A nanobody against cell division protein SepF

The nanobody covered a patch of SepF from Acholeplasmataceae made up of the edge of a beta strand, a largely hydrophobic helix face beside it, and the helix near the C-terminus. All structures and binding outcomes here were computed, and none was measured.

Target sequence: MARKGFKFTEYKDLTGKQKKKSRSLLTSYDRMKYYTVSYGTEAEIFDIANFVLSGRPVLANFNDIPSKEANQMLSFLAGVVYATEGEICQISDTLFLFARKEEYEDGSLYQYIQDTK

Starting nanobody: QVQLQESGGGLVQPGGSLRLSCAASGSTSGIDTMGWYRQAPGKQREQVATISIGGDTKYADSVKGRFTISRDNAKNTVYLQMNSLKPEDTAVYYCNALEVLSRVFRRLSWGQGTQVTVSS

Here is the predicted structure of the unmutated complex.
């Protein structure tokens, strides 16, 4: 079955129980969380880390904070991603994709990295 | 950071051939996968072909058997040989490179694109 068939129902439209049940049918790209970093706080670091550890890739936008705070967050999150054998991909100047090893296995994140800007 | 420069685009008749080149410069030691993508007017960018540093290739179904991707790792250059060109191949062709910066960090870089026009 082509993965495009599961995009008719967007992840945001599912109930909490449906989201849990349907994860095996959704690609890692379909489960990806877009996260705008507003303040560069420890709470935001933990939000991103917890999404990653729970099996959701995170596309984080650091445009709204200074590079010093962004680099501190990246250093912490690199540890989380390292421990899960995952990768961080800088998509653009301020956009970074964080995911565990397991989330790269279906190929959808690599497809996203190569196909979109 | 890596800079990518495409060349070899142009106007060609249906059935003709073109060879695109993409040279990487700058800090090239981390380049792993390079690829060719295309975008026709009003359409989303689509993968055409990719090649890993180890030589593994992938092609879009629409170009299999007609296009060949290759690379020269010593020159950090990737090539796209395009044969049996069709009007549907008309697009801006972009090169990209995925850099491996460390065990954890990757970075995606794109070229500026080169126009390929296949006149019907």
């Amino acid at each position: 079955m082509a993965r495009k068939g599961f995009k008719f129902t967007e992840y945001k439209d599912l109930t909490g129980k449906q989201k849990k049940k349907s994860r095996s049918l959704l690609t890692s790209y379909d489960r990806m969380k877009y996260y705008t970093v507003s303040y560069g706080t420890e709470a935001e670091i933990f939000d991103i880390a917890n999404f990653v550890l729970s099996g959701r890739p995170v596309l984080a936008n650091f445009n709204d904070i200074p590079s010093k705070e962004a680099n501190q967050m990246l250093s912490f999150l690199a540890g989380v991603v390292y421990a899960t054998e995952g990768e961080i991909c800088q998509i653009s100047d301020t956009l970074f994709l964080f995911a565990r090893k397991e989330e790269y296995e279906d190929g959808s994140l690599y497809q996203y990295i190569q196909d979109t800007k | 950071q890596v800079q990518l420069q495409e060349s070899g685009g142009g106007l060609v008749q249906p059935g003709g051939s073109l060879r695109l080149s993409c040279a990487a410069s700058g800090s090239t030691s981390g380049i792993d996968t390079m690829g060719w993508y295309r975008q026709a007017p009003g359409k989303q960018r689509e993968q055409v072909a990719t090649i890993s540093i180890g030589g593994d290739t992938k092609y879009a179904d629409s170009v299999k058997g007609r296009f060949t991707i290759s690379r020269d790792n010593a020159k950090n250059t990737v090539y796209l040989q395009m044969n049996s060109l069709k009007p549907e191949d008309t697009a801006v062709y972009y090169c990209n490179a995925l850099e491996v910066l460390s065990r954890v960090f990757r970075r995606l870089s794109w070229g500026q694109g080169t126009q390929v026009t296949v006149s019907s």

Numbering is sequential along each chain and follows no antibody scheme. At the start, the binder's CDR3 ran along the target strand, with Val104, Arg106 and Leu108 making backbone hydrogen bonds to target Ile88 and Gln90. Framework Tyr37 hydrogen-bonded to target Gln114, while framework Arg45 and Trp110 lay against target Lys117. Each round applied swaps chosen by a script to the current lead, the best design up to that point.

In round 1, Thr33Arg in CDR1 and Val104Phe in CDR3 were predicted to be strongly detrimental as far as binding went. The binder's Thr33 had only grazed target Gln114, but Val104 had nestled among target Ala78, Val81, Tyr82 and Ile88. The variant could not be placed reliably. A rigid ring may have fitted that hydrophobic hollow poorly, though the new charge at 33 could also have contributed.

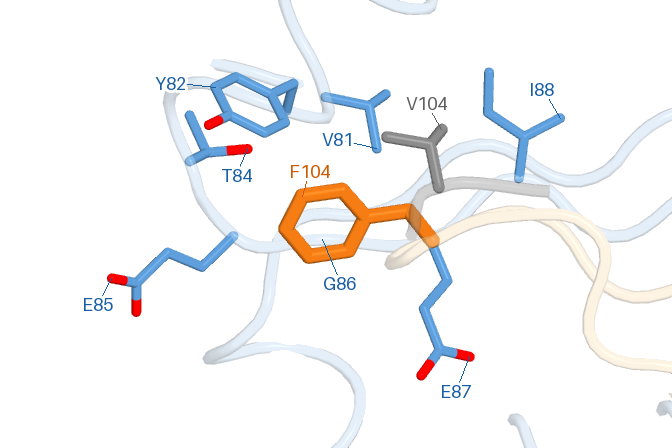
Val104Phe laid onto the earlier pose, with the old side chain gray, the new one orange, and target residues including Val81, Tyr82 and Ile88 blue. Dashes in these pictures mark polar contacts in a single prediction; a bond that most other predictions lack is treated as absent in the text.

When the binder took on Arg103Phe and Arg106His, both in CDR3, in round 2, the result was a large predicted loss of binding. Arg103 had rested on target Tyr82, and Arg106 had touched target Cys89 and formed a salt bridge with Glu87. No dependable pose emerged. Histidine, short and mostly uncharged, would probably struggle to keep that bridge.

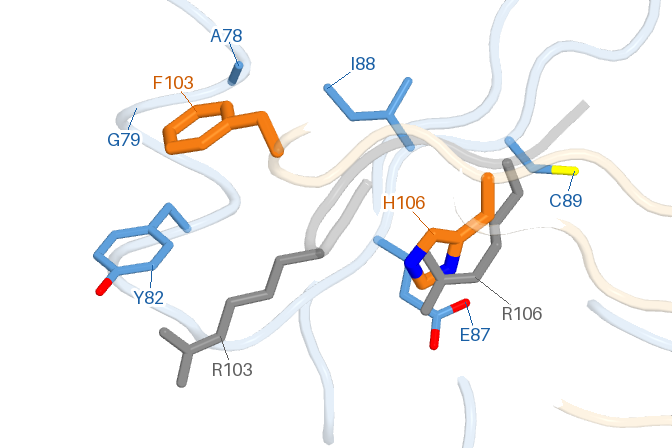
Arg106His and Arg103Phe with target Tyr82, Glu87 and Cys89.

With Thr50Asp in CDR2 and Arg103Phe engineered in for round 3, the target was expected to find the binder a far looser partner. Thr50 had lain at the fringe of target Gln114, and the new contacts were uncertain. A second loss involving Arg103Phe cast suspicion on replacing the arginine beside target Tyr82, although that swap was never made alone.

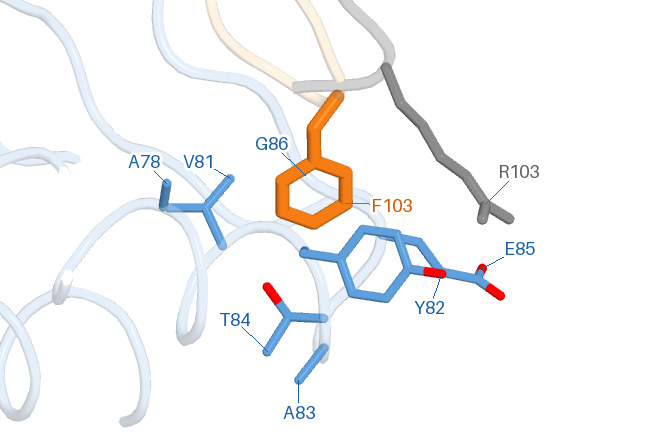
Arg103Phe laid onto the earlier pose, near target Val81, Tyr82 and Glu85.

Introducing Arg103Gln and Val104Leu in round 4 gave much looser modelled binding. Both original residues had leaned on target Tyr82, and the variant found no convincing position. Leucine preserved the hydrophobic character at 104 whereas glutamine removed the charge at 103, but this round could not separate their effects.

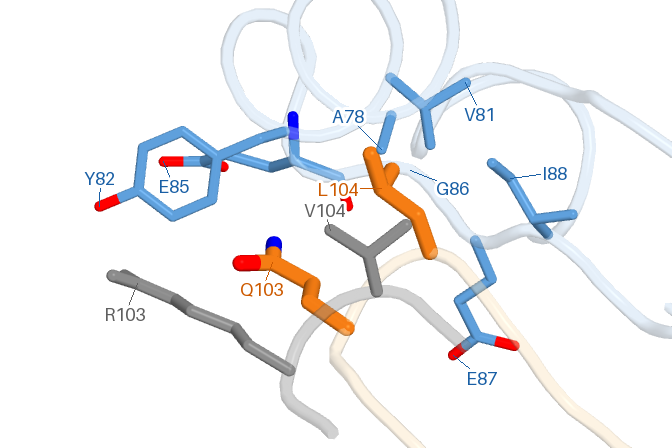
Val104Leu and Arg103Gln overlaid on the earlier pose, with target Ala78, Tyr82 and Ile88.

For predicted binding, the CDR3 swaps of round 5, Phe105Leu and Leu108Phe, were strongly detrimental. Phe105 had covered target Ala78 and Ile88, while Leu108 had met target Ile113 and paired with the backbone of Gln90. The variant's placement was unclear. Both positions stayed hydrophobic, so shape probably mattered, through lost cover at 105, crowding at 108, or both.

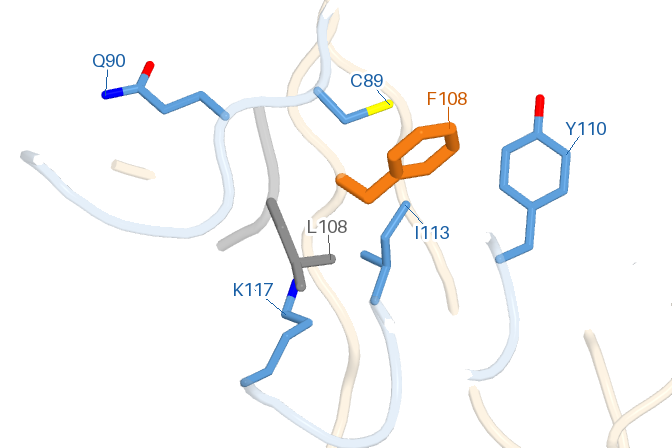
Leu108Phe with target Gln90, Tyr110 and Ile113.

The binder took on Leu98Ile and Arg107Ser, also in CDR3, in round 6, and the computed result was a loss of binding. Leu98 had brushed target Cys89 and Ile113, and Arg107 had lain along target Gln90. Serine may have been too short to replace that contact, but no trustworthy pose was available to confirm it.

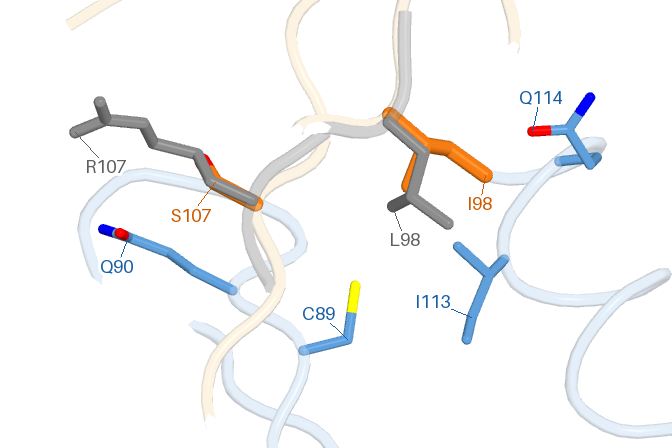
Leu98Ile and Arg107Ser with target Cys89, Gln90 and Ile113.

With Thr33Tyr and Val104Met built in for round 7, the binder was predicted to be an essentially unchanged partner. Tyr33 reached target Gln114 and hydrogen-bonded to the backbone of Ile113. Met104 kept the helix contacts and the backbone bond but lost valine's packing against target Ile88. Elsewhere, binder Leu108 gained contact with target Ile91, and binder Arg106 no longer pressed against target Glu87. Gains and losses may have cancelled, and the starting design remained the current lead.

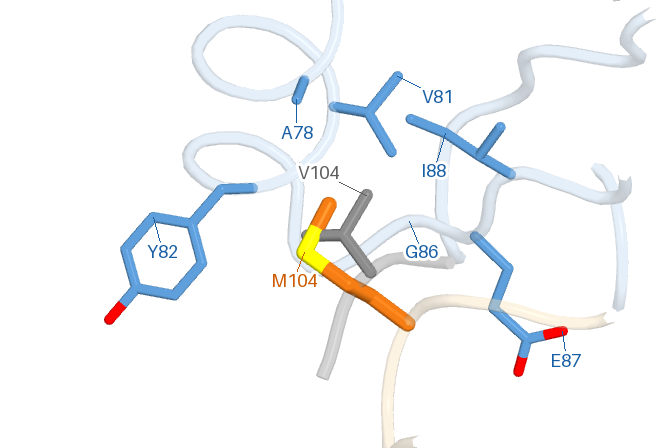
Val104Met with target Ala78, Val81, Tyr82 and Ile88.

Round 8 introduced Ser102Gly and Arg103Val into CDR3, and looser predicted binding followed. Ser102 had made no lasting target contact, whereas Arg103 had touched target Tyr82. The variant's pose was uncertain. Glycine may have made the loop too flexible, or valine may have lacked arginine's reach.

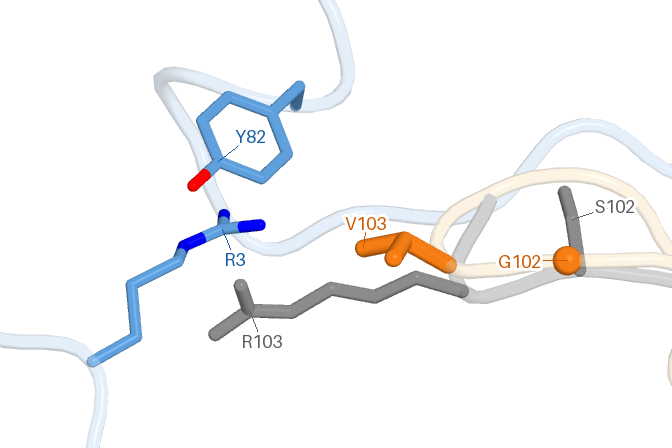
Arg103Val and Ser102Gly with target Arg3 and Tyr82.

As far as modelled binding went, Val104Trp and Phe105Leu in round 9 were severely detrimental. The original pair had both contacted target Ala78 and Ile88, and their replacements could not be located with confidence. Tryptophan plausibly overfilled the hollow, although Phe105Leu had also featured in an earlier loss.

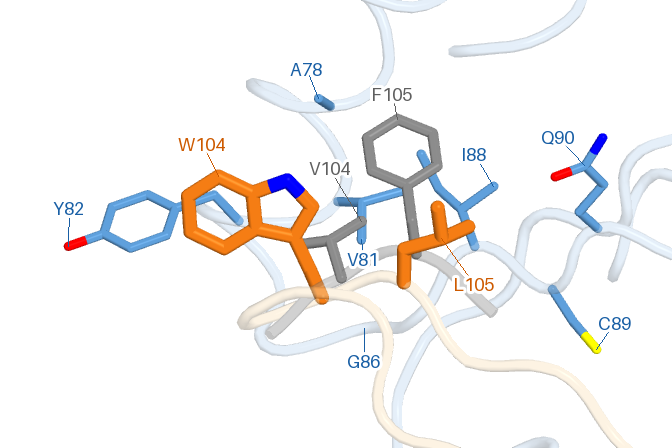
Val104Trp and Phe105Leu with target Ala78, Val81, Tyr82 and Ile88.

When the binder acquired Arg106Leu and Arg107Glu in round 10, the expected result was a large loss of binding. No reliable complex formed in the model. Leucine could not reproduce the salt bridge to target Glu87, and glutamate replaced the arginine beside target Gln90. Turning this stretch from positive to negative near an acidic target residue was a likely cause.

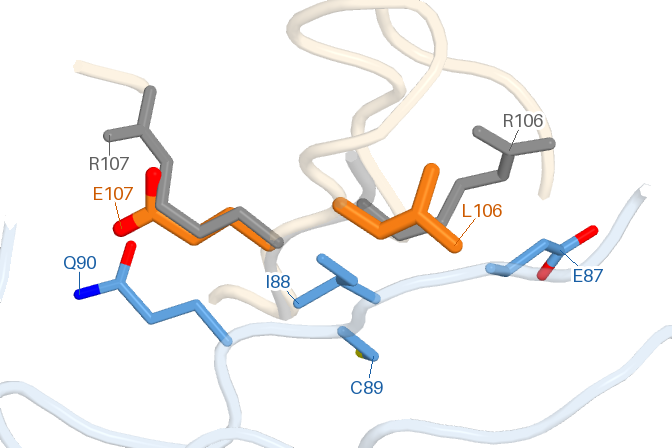
Arg106Leu and Arg107Glu laid onto the earlier pose, along target Glu87 to Gln90.

With Thr33Phe and Val104Leu engineered in for round 11, the target was predicted to find the binder a tighter partner. Phe33 lay against target Ile113 and Gln114, where threonine had hardly reached. Leu104 retained all of valine's contacts, including the packing against target Ile88 that methionine had lost. Binder Leu98 also settled against target Ile113, while binder Arg45 and Phe105 let go of target Lys117 and Ala78, respectively.

The ring's wider cover of the C-terminal helix may have helped, though neither swap was isolated. Since leucine was acceptable here, Arg103Gln became the likelier cause of the loss in round 4. This variant became the current lead.

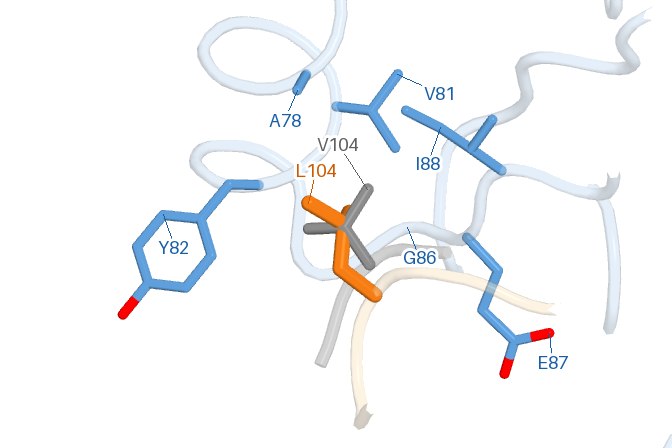
Val104Leu with target Ala78, Val81, Tyr82 and Ile88.

Introducing Leu98Ser and Leu104Asp in round 12 produced far looser computed binding. Leu98 had touched target Ile113, and Leu104 had filled the hollow between the target's helix and Ile88. The variant had no credible placement. Both swaps removed hydrophobic surface, and burying aspartate's charge would probably be especially costly.

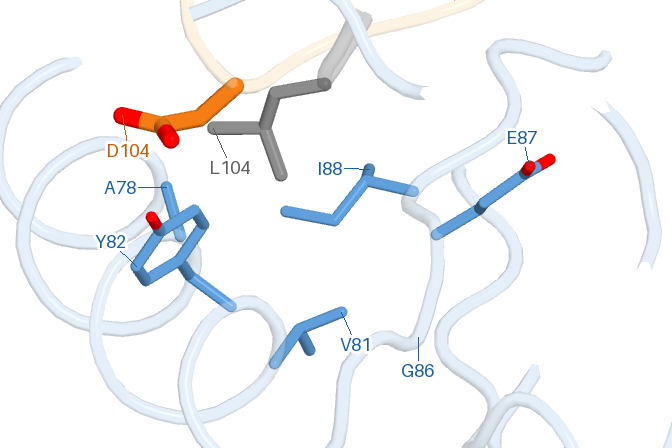
Leu104Asp with target Ala78, Val81, Tyr82 and Ile88.

In round 13, Lys58Gln in CDR2 and Leu108Thr were strongly detrimental to predicted binding. Lys58 had only skimmed target Gln111. In the current lead, Leu108 sat against target Ile91 and Thr116 while bonding to the backbone of Gln90. The new contacts were unresolved, but the smaller, more polar threonine may have left that end of the strand pairing poorly supported.

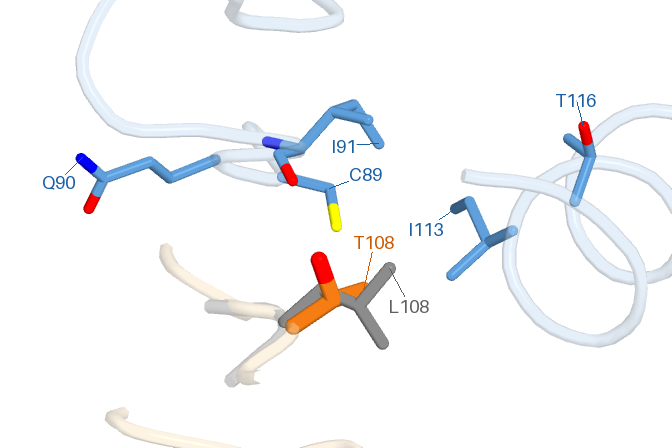
Leu108Thr with target Gln90, Ile91, Ile113 and Thr116.

The binder took on the CDR3 swaps Asn96Met and Arg103Ser in round 14, with a large loss of binding as the modelled result. Asn96 had made only glancing contact with target Thr116, as had Arg103 in this lead with target Tyr82 and Glu85 to Glu87. The variant could not be positioned reliably, and such slight contacts did not explain the loss.

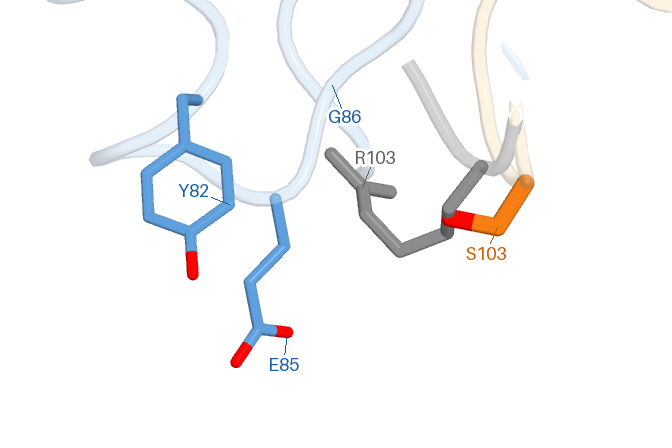
Arg103Ser overlaid on the earlier pose, with target Tyr82, Glu85 and Gly86.

Once Ser52Asn in CDR2 and Phe105Trp were built in for round 15, the binder was expected to be a tighter partner. Neither residue at 52 held a steady target contact. Trp105 kept phenylalanine's contact with target Ile88 and extended to Phe96, and the pose shifted. The larger ring reaching further across the hydrophobic surface was the more plausible explanation, though an indirect effect of Asn52 remained possible. Both swaps passed into the current lead.

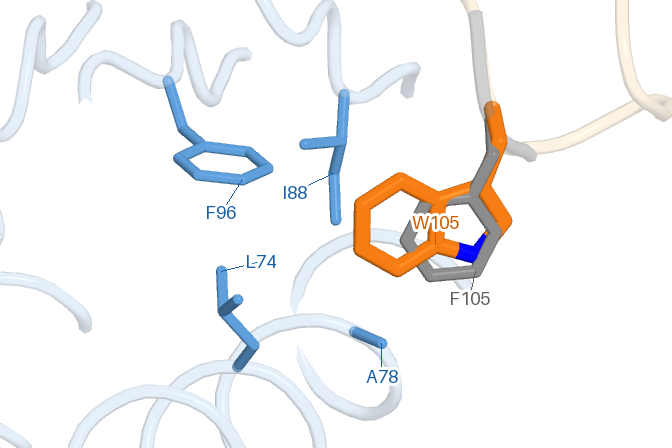
Phe105Trp with target Leu74, Ala78, Ile88 and Phe96.

Round 16 introduced Lys58Gln and Arg106Lys, and the prediction showed tighter binding. Gln58 hydrogen-bonded to target Gln111, which lysine had scarcely reached. Lys106 preserved the salt bridge to target Glu87, the contact with Cys89 and the backbone pairing, and added a hydrogen bond to target Tyr110. The pose shifted again, letting binder Thr50 hydrogen-bond to target Gln114 and bringing binder Leu98 and Leu108 against target Tyr110 and Ile113, respectively.

The gain seemed to come from a closer fit to the C-terminal helix with the charge at 106 intact. It also pointed to Leu108Thr as the likelier problem in round 13. Both new swaps were carried forward.

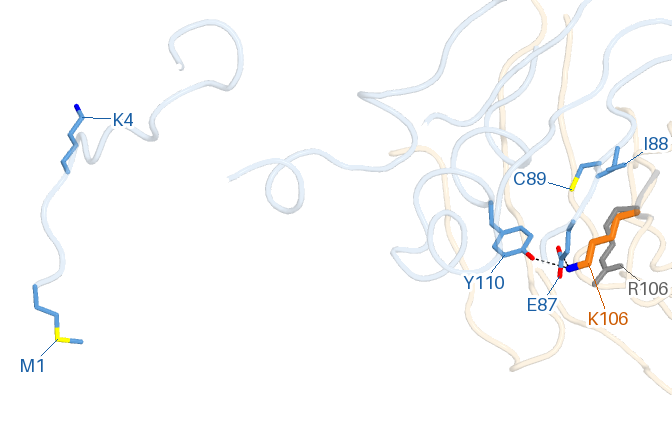
Arg106Lys with target Glu87, Cys89 and Tyr110.

As far as computed binding went, Asp32Ala in CDR1 and Leu108Pro in round 17 were highly detrimental. Asp32 had been at the margin of target Tyr110, while Leu108 had contacted target Ile91 and Ile113 and paired with Gln90. No clear pose remained. Proline lacks a backbone amide hydrogen and suits strands poorly, so it probably disrupted that pairing.

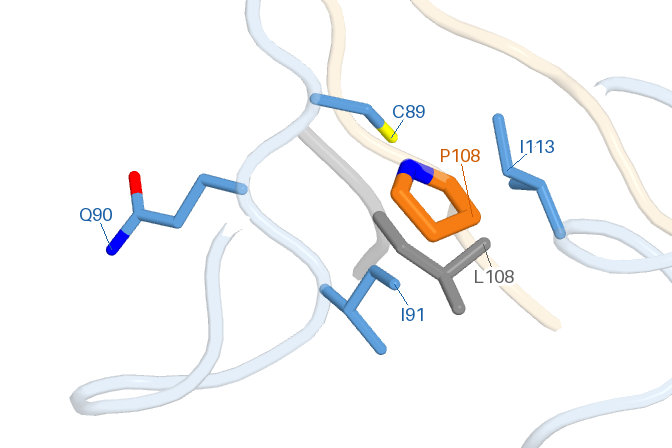
Leu108Pro with target Gln90, Ile91 and Ile113.

When the binder took on Leu98Gly and Leu104Tyr in round 18, the predicted result was a steep loss of binding. Leu98 had rested against target Tyr110, and Leu104 had occupied the hollow beside target Ile88. The variant's position was uncertain. Glycine left no side chain for packing, and tyrosine may have been too bulky, as suspected for the other rings at 104.

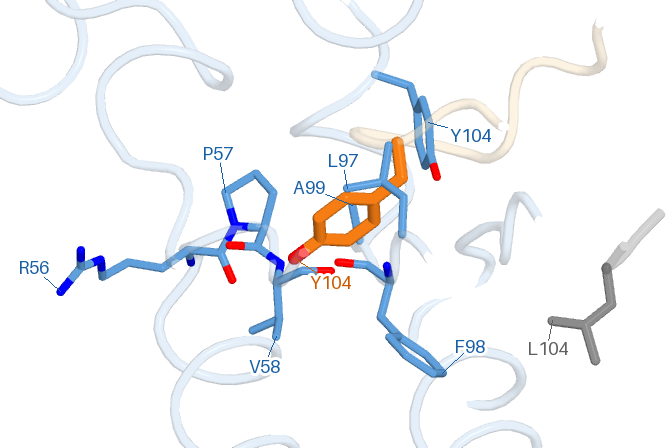
Binder Leu104Tyr laid onto the earlier pose, with target Arg56, Val58, Leu97 and Phe98.

The best design overall came from round 16 and carried Thr33Phe, Ser52Asn, Lys58Gln, Val104Leu, Phe105Trp and Arg106Lys. It was predicted to bind far better than the start, with a confidently modelled interface.

Final nanobody: QVQLQESGGGLVQPGGSLRLSCAASGSTSGIDFMGWYRQAPGKQREQVATINIGGDTQYADSVKGRFTISRDNAKNTVYLQMNSLKPEDTAVYYCNALEVLSRLWKRLSWGQGTQVTVSS

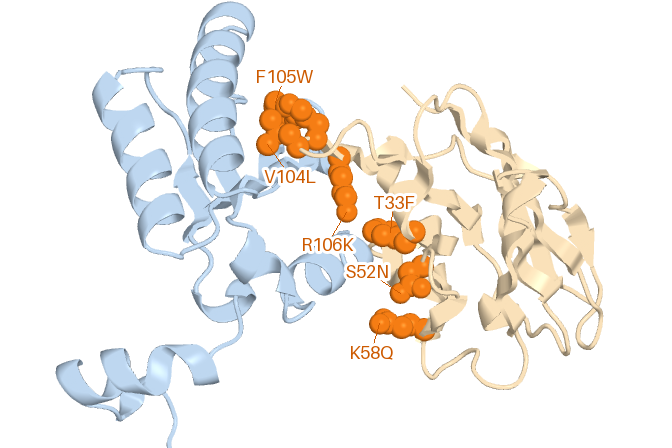
The final complex, with the target pale blue, the binder pale orange and side chains that differ from the start as orange spheres.

Because swaps always came in pairs, preferences at single positions remained inferences. The predictions favored a CDR3 that paired with the backbone of target Ile88 and Gln90 through binder positions 104, 106 and 108. Along that stretch they favored a medium aliphatic side chain at 104 for the hollow, a large aromatic at 105 reaching target Phe96, a positive charge at 106 facing target Glu87, and leucine at 108 against target Ile91 and Ile113. Every improved design also kept binder Leu98, Arg103 and Arg107. Over the target's C-terminal helix, they favored phenylalanine at binder position 33 and neutral hydrogen-bonding groups, with binder Tyr37 and Thr50 meeting target Gln114 and binder Gln58 meeting target Gln111. They disfavored designs with a ring or an acid at 104, a smaller residue at 105, no positive charge at 106, a replacement for Leu98, Arg103 or Arg107, or phenylalanine, threonine or proline at 108.